Client: The target is desulfoferrodoxin from Lachnospiraceae: MVKFFKCNTCGNFVETIYKTPVPMMCCGQKMEEIVANTVDAAFEKHIPDVKIDGDTIHVQVGSVIHPMTEEHYIQWVLVETEKGIQRKDLKPNEEPVADFVIKDDKAIAVYAYCNLHGLWKFEIK

The starting minibinder is: GDEVEVRLRFTGPNAAENASKMEFVLVDDDDEEYLYPIGDAADIRPLPNGDLDVDARLTRRRRHR

The two are predicted to dock like this:
């Protein structure tokens, strides 16, 4: 399972896959875990909308299109699979969509990160 | 005794500098915390997009064996 951590001092951002959970230090402090789906904001605009077609994963953020302005946008989309992770960065004035190709692998979850409203997750069952 | 295994991905244009700032917090066989720099533990692999994949596999320190 992937986890995400941020240093509140320097902004250092880390994605992790653990077998044995251990704390990490950055800038003299333990890094803070960012937990998905915990911010009080519109879930229909933030939880990734996922369509799987064979080896291709189509992602839109969310089922209702999220804004993509310079002040308020989805910064990236990430797919967690059994074998690893893939991330695609998005820019303002683009559509909040991304396609991923996963060959000989299985998707577990899709994440999106909003610059104002944090981390959001859709679990694939 | 137990092994610690963590896979990390540092993202963005400053990934190498960011990785150099980090330490694991480990506990020895006397239940004392100590810091272990990630750079000492890890196989670091640069990715084409500038990210770093870091595989850390290490055995906890033993003081009295």
């Amino acid at each position: 399972m992937v986890k995400f951590f941020k240093c509140n001092t320097c902004g250092n951002f880390v994605e992790t896959i653990y077998k044995t959970p251990v704390p990490m230090m950055c800038c003299g402090q333990k890094m803070e875990e960012i937990v998905a789906n915990t911010v009080d904001a519109a879930f229909e605009k933030h939880i990734p909308d996922v369509k799987i077609d064979g080896d291709t994963i189509h992602v839109q953020v969310g089922s209702v299109i999220h804004p993509m302005t310079e002040e308020h946008y989805i910064q990236w989309v990430l797919v967690e699979t059994e074998k690893g992770i893939q991330r695609k960065d998005l820019k303002p004035n683009e559509e909040p969509v991304a396609d991923f190709v996963i060959k000989d692998d299985k998707a577990i979850a899709v994440y999106a990160y909003c610059n104002l409203h944090g981390l959001w997750k859709f679990e694939i069952k | 005794g137990d092994e610690v295994e963590v896979r990390l991905r540092f993202t963005g244009p400053n990934a190498a500098e960011n990785a150099s700032k980090m330490e694991f917090v480990l506990v020895d066989d006397d239940d004392e915390e100590y810091l272990y720099p990630i750079g000492d533990a890890a196989d670091i692999r640069p990715l084409p997009n500038g990210d770093l994949d870091v595989d850390a596999r290490l055995t906890r320190r033993r003081r009295h064996r």

Consultant: Every structure and outcome here comes from prediction, and none from measurement.

Client: What happens in the first round, with F10I and E23T?

Consultant: The pair ranks about the same as the start, which remains the template. In the binder's first strand, Phe10 rests against the target's Val14, whereas the smaller Ile only grazes target Asn12, Phe13 and Val14. In the second strand, Thr23 keeps Glu23's backbone hydrogen bonding with target Met25.

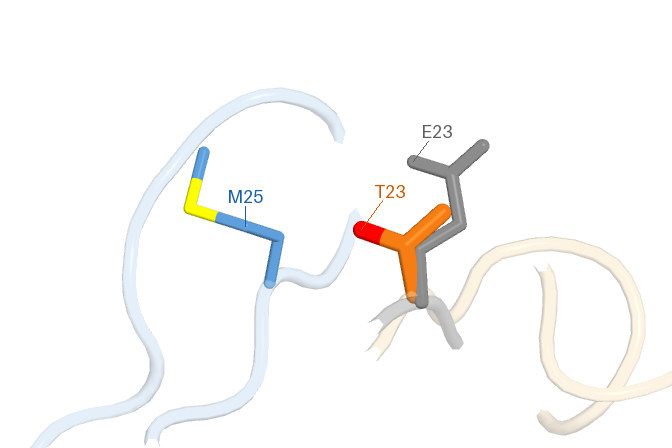
E23T beside target Met25, with the old side chain gray, the new one orange and target residues blue. In every panel, a dashed line is a polar contact in that particular model; only those that persist from model to model count as bonds in the text.

Client: What about L35G, in the third strand?

Consultant: The ranking hardly moves, so Leu stays. Leu35 only brushes the target's Met25, and Gly makes no lasting contact, which suggests this side chain adds little to the interface.

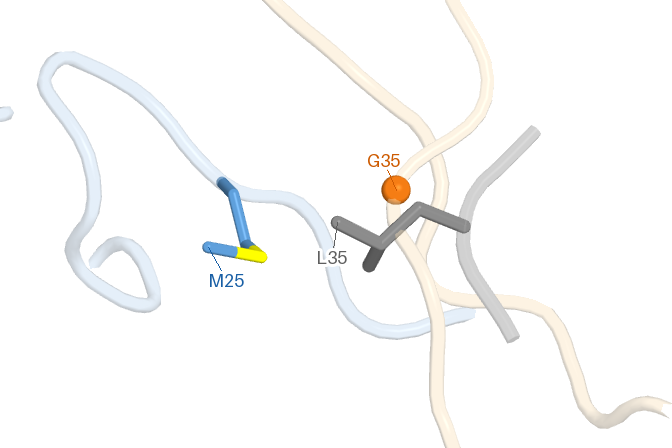
L35G near target Met25.

Client: And E5V with E33Q?

Consultant: Again the result is level, and the template stands. The binder's Glu5, in the first strand, forms a salt bridge with target Lys19 and pairs with the backbone of Lys19 and Thr20. Val retains only the backbone bonding to Thr20, so the salt bridge looks dispensable. Binder position 33 has no steady target contact as Glu or Gln.

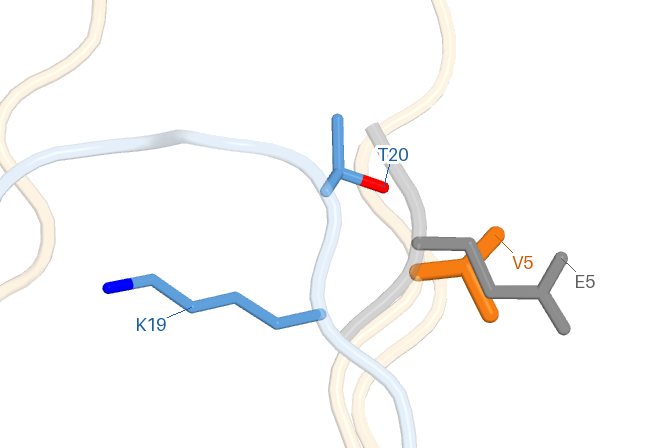
E5V with target Lys19 and Thr20.

Client: How does E5L do?

Consultant: It ties with the template and is not kept. Leu gives up Glu5's salt bridge and backbone pairing and merely skims the target's Lys19. Binder Arg7 gains contact with target Ile17, which may partly compensate.

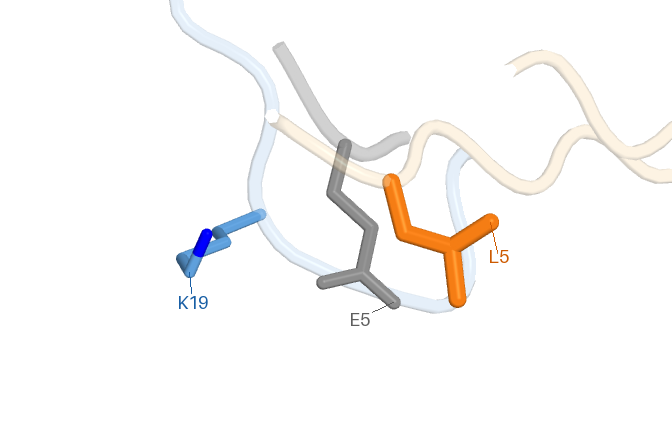
E5L beside target Lys19.

Client: What does F24N do, in the second strand?

Consultant: It ranks far worse and is dropped. The binder's Phe24 lies against the target's Val22 and Met24, and with Asn the complex has no reliable predicted arrangement. A small polar amide is probably a poor substitute for an aromatic ring on this greasy surface.

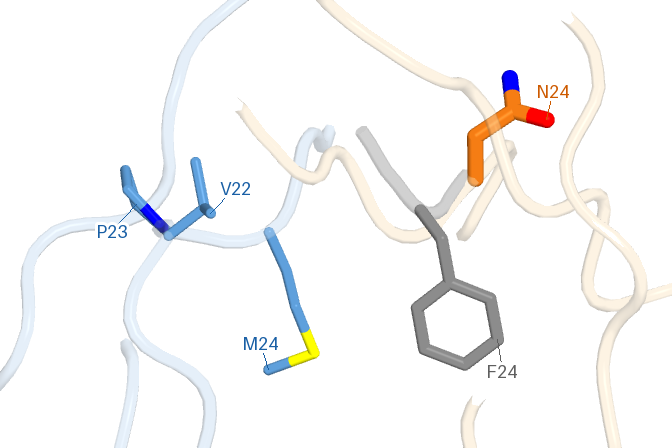
F24N with target Val22, Pro23 and Met24.

Client: Next is T11M, in the loop after the first strand.

Consultant: The ranking is essentially unchanged, so Thr stays. The binder's Thr11 leans on target Arg87, while the longer Met also reaches target Phe4, Phe13, Glu15 and Trp76. Backbone bonds from binder Glu3 and Glu5 are lost, however, and the wider reach brings no net gain.

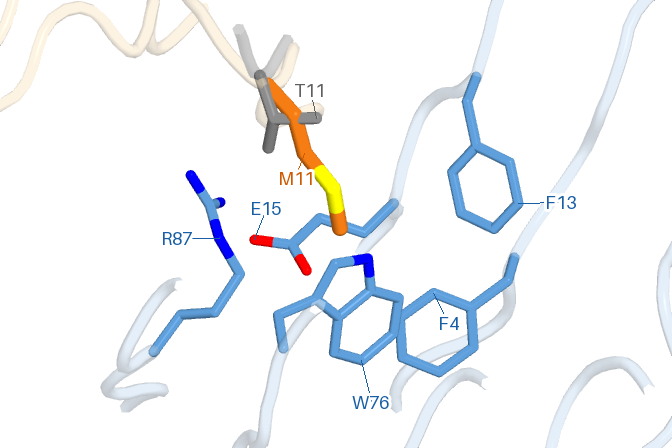
T11M among target Phe4, Phe13, Glu15, Trp76 and Arg87.

Client: How about N18H with E33W?

Consultant: Together they rank worse, and neither is kept. Asn18, in the binder's helix, sits against target Asn12 and hydrogen-bonds with it, while binder Glu33 has no stable contact. The variant cannot be placed on the target with confidence. Disturbing the Asn12 contact is a plausible cause, but the bulky Trp could also be responsible.

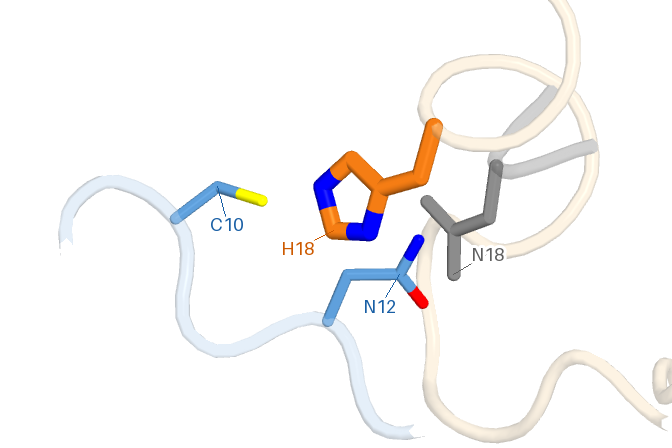
N18H near target Cys10 and Asn12.

Client: And F10I alone?

Consultant: This ranks better and becomes the template. Phe10's packing on target Val14 gives way to light contact with Asn12, Phe13 and Val14. Binder Val6 now meets target Val22, while binder Glu5 loses its salt bridge. The contacts don't clearly explain the gain, though branched Ile generally suits a strand. The first round's tie suggests that E23T offsets the benefit.

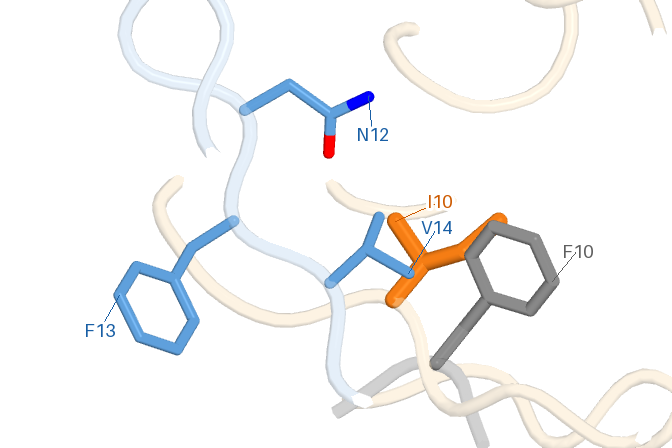
F10I with target Asn12, Phe13 and Val14.

Client: What comes of F24I with D51A?

Consultant: The combination ranks worse and is set aside. Ile24 touches the target's Pro21 instead of the Val22 and Met24 that Phe covers. In the binder's fifth strand, Ala51 loses Asp's faint contact with target Arg87. Given F24N, I suspect the missing ring, but the mutations are not separated here.

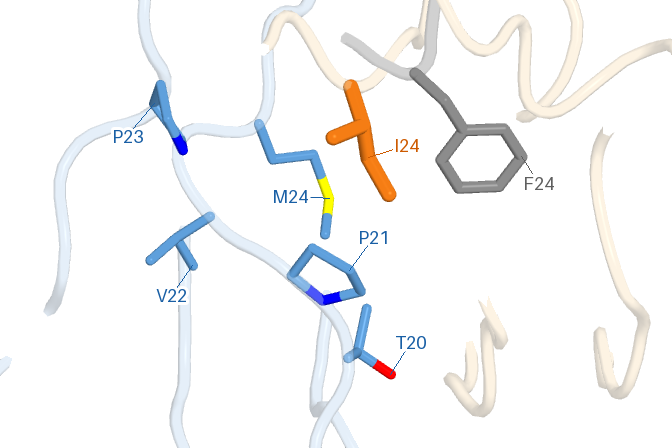
F24I beside the target stretch from Thr20 to Met24.

Client: What about R7K and R9Y, both in the first strand?

Consultant: They rank worse, so both arginines stay. Backbone pairing survives, binder position 7 with target Ile17 and position 9 with target Glu15. But neutral Tyr cannot replace Arg9's salt bridge to Glu15, and binder Thr11 loses a hydrogen bond to target Phe13. The lost charge may matter, although Lys7 could share the blame.

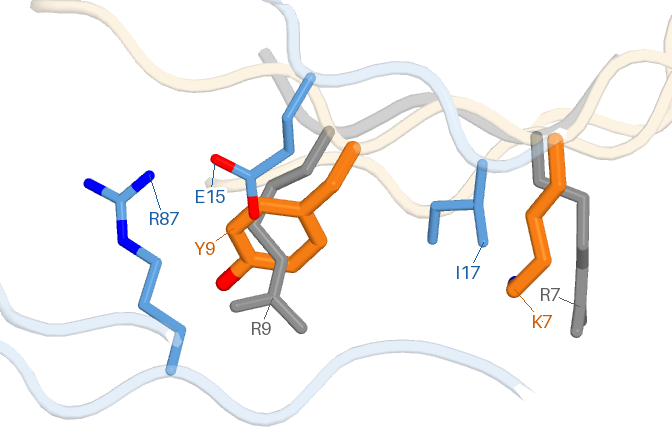
R9Y and R7K with target Glu15, Ile17 and Arg87.

Client: Does E5Q change anything?

Consultant: It ranks about the same and is not adopted. In this template the binder's Glu5 only just reaches target Lys19, and Gln makes no steady contact, so there seems little to lose by removing the charge.

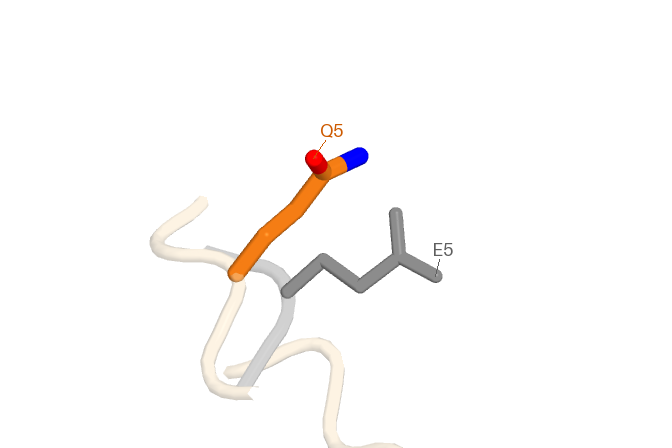
E5Q, with no target residue close enough to draw.

Client: And E23I?

Consultant: That one ranks worse, and Glu stays. Both residues pair with the target's Met25 through the backbone, so the contacts leave the drop unexplained.

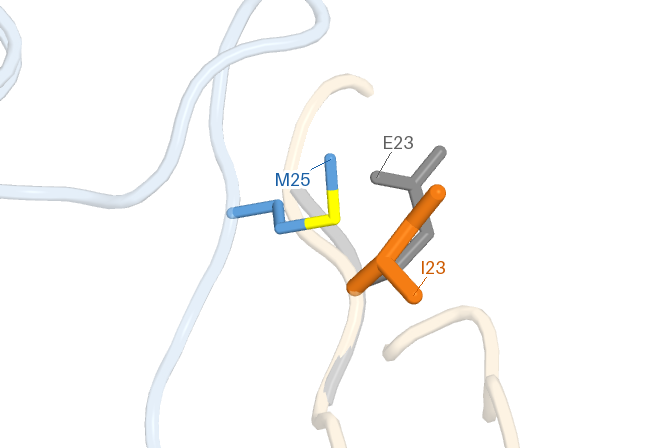
E23I beside target Met25.

Client: How does T11L fare?

Consultant: It ranks better, giving a new template. Leu loses Thr11's side-chain hydrogen bond to the backbone of target Phe13, but keeps the backbone pairing there and the contact with target Arg87. It also packs against Phe13, and this nonpolar contact may outweigh the lost bond.

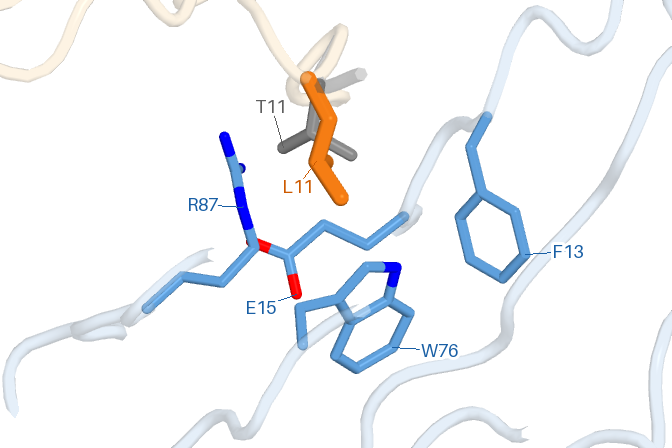
T11L, with the old binder laid onto the new pose, among target Phe13, Glu15, Trp76 and Arg87.

Client: And L11Q, at the same position?

Consultant: Gln ranks better still and is carried forward. It keeps Leu's contacts with the target's Phe13 and Arg87, and adds packing and hydrogen bonds with target Glu15 and Trp76. Met reaches these residues too, without a gain on the starting template, so the polar amide tip probably matters more than length alone.

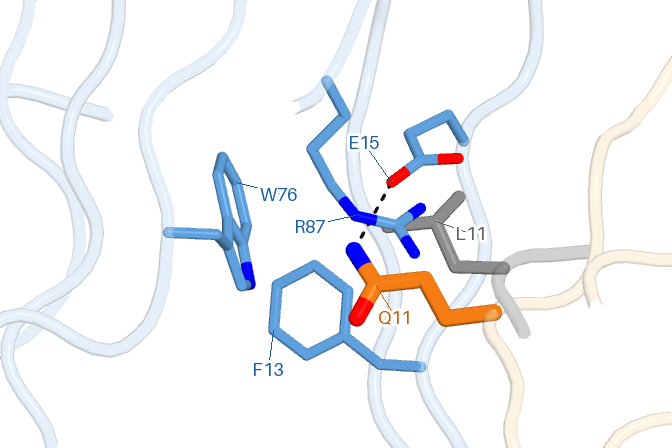
L11Q among target Phe13, Glu15, Trp76 and Arg87.

Client: What does V27A do, in the second strand?

Consultant: It makes no real difference to the ranking, and Val stays. Neither side chain holds a contact with the target, which fits a position outside the interface.

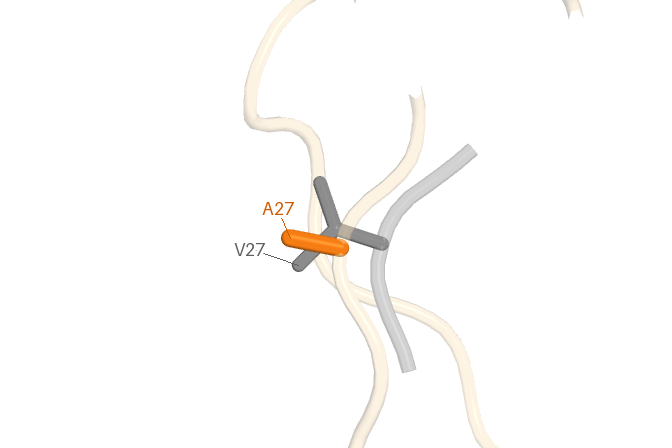
V27A, with no target residue near enough to show.

Client: What about M22W, in that same strand?

Consultant: It ranks far worse and is discarded. The binder's Met22 nestles against target Val14 and Cys26. Trp touches those plus target Asn12, Met24 and Met31, but binder Asn18 loses its packing on Asn12. Despite the extra contacts, the rigid ring may be too bulky for a spot that flexible Met fits.

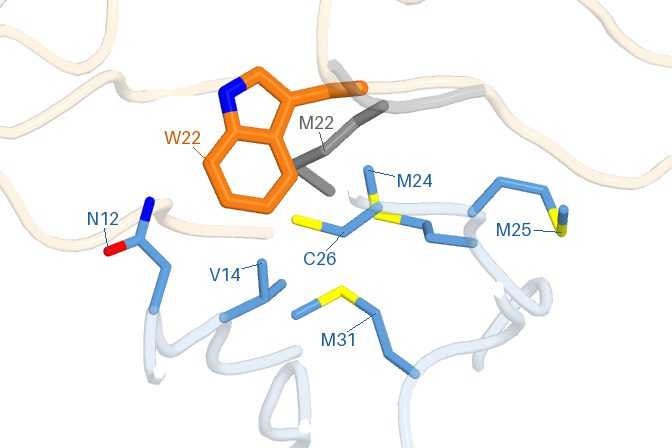
M22W among target Asn12, Val14, Met24, Met25, Cys26 and Met31.

Client: How do V6D and L8S do, in the first strand?

Consultant: The pair ranks better, and both enter the template. Val6 packs against the target's Val22, whereas Asp forms a salt bridge with target Lys19 and hydrogen-bonds to Thr20. Ser8 keeps Leu's contact with target Thr16, and binder Arg7 gains backbone pairing with target Tyr18. Polar side chains seem to suit this edge of the target, but neither mutation can be credited alone.

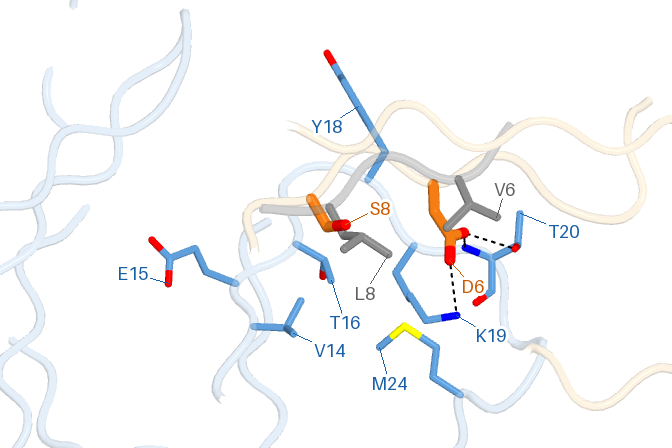
V6D and L8S with target residues including Thr16, Tyr18, Lys19 and Thr20.

Client: What happens with R9Y and N49F?

Consultant: This variant ranks far worse and is not kept. The binder's Arg9 lies against target Glu15 and Ile85 and hydrogen-bonds to the Ile85 backbone, while Asn49, in a binder loop, barely reaches target Arg87. After the mutations, no dependable binding arrangement is predicted. Both variants containing Tyr9 fall behind, which points toward Arg9, though each carries another mutation.

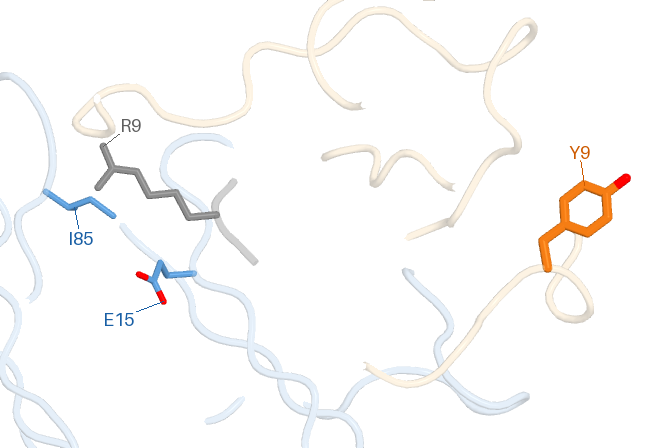
R9Y, with the variant laid onto the earlier design's pose, beside target Glu15 and Ile85.

Client: And E23A with V25T, in the second strand?

Consultant: They rank worse, leaving the template as it is. Ala23 preserves the backbone pairing with target Met25. Thr25 still touches Met25, but loses Val's packing and backbone pairing with target Pro23. A hydroxyl may be unwelcome on this nonpolar patch, though losing Glu23 could also contribute.

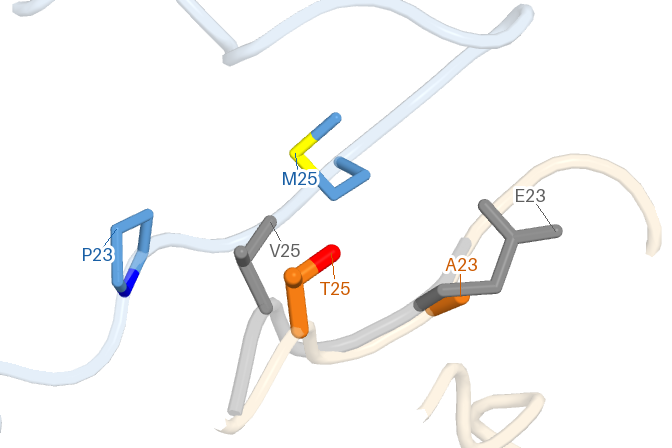
V25T and E23A with target Pro23 and Met25.

Client: Which design is best overall?

Consultant: The one carrying V6D, L8S, F10I and T11Q. It ranks far better than the start, and its predicted interface is confident.

Its sequence is: GDEVEDRSRIQGPNAAENASKMEFVLVDDDDEEYLYPIGDAADIRPLPNGDLDVDARLTRRRRHR

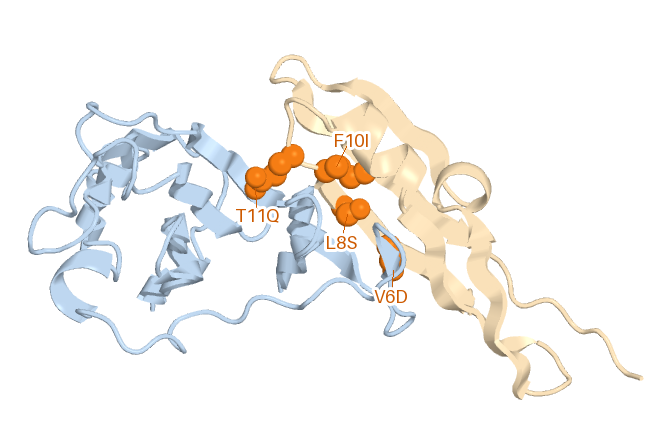
The whole final complex, with the target pale blue, the binder pale orange and side chains that differ from the start as orange spheres.

Client: So what does this target want from a binder?

Consultant: The predictions favor two binder strands that pair with the target's backbone, the first along target Phe13 to Thr20 and the second along Pro23 to Met25.

Along the binder's first strand and the following loop, they favor mostly polar side chains: Asp6 facing target Lys19 and Thr20, together with a small Ser8; Arg9 by target Glu15 and Ile85; and Gln11 bonding to Glu15 beside Phe13, Trp76 and Arg87. Position 10 prefers Ile to Phe against target Val14. In the helix, Asn18 supplies a polar partner for target Asn12.

On the second strand they favor nonpolar side chains of the right shape: flexible Met22 against target Val14 and Cys26, aromatic Phe24 over target Val22 and Met24, and Val25 against target Pro23 and Met25. Glu23 is best retained, though its contacts don't show why. Binder positions 5, 27 and 35 tolerate the substitutions tried.

The clearest things to avoid are Trp at binder position 22, Asn at 24 and Ile at 23. Tyr9, His18, Ile24 and Thr25 are suspect too, but appear only alongside other mutations. Touching more of the target does not by itself improve predicted binding.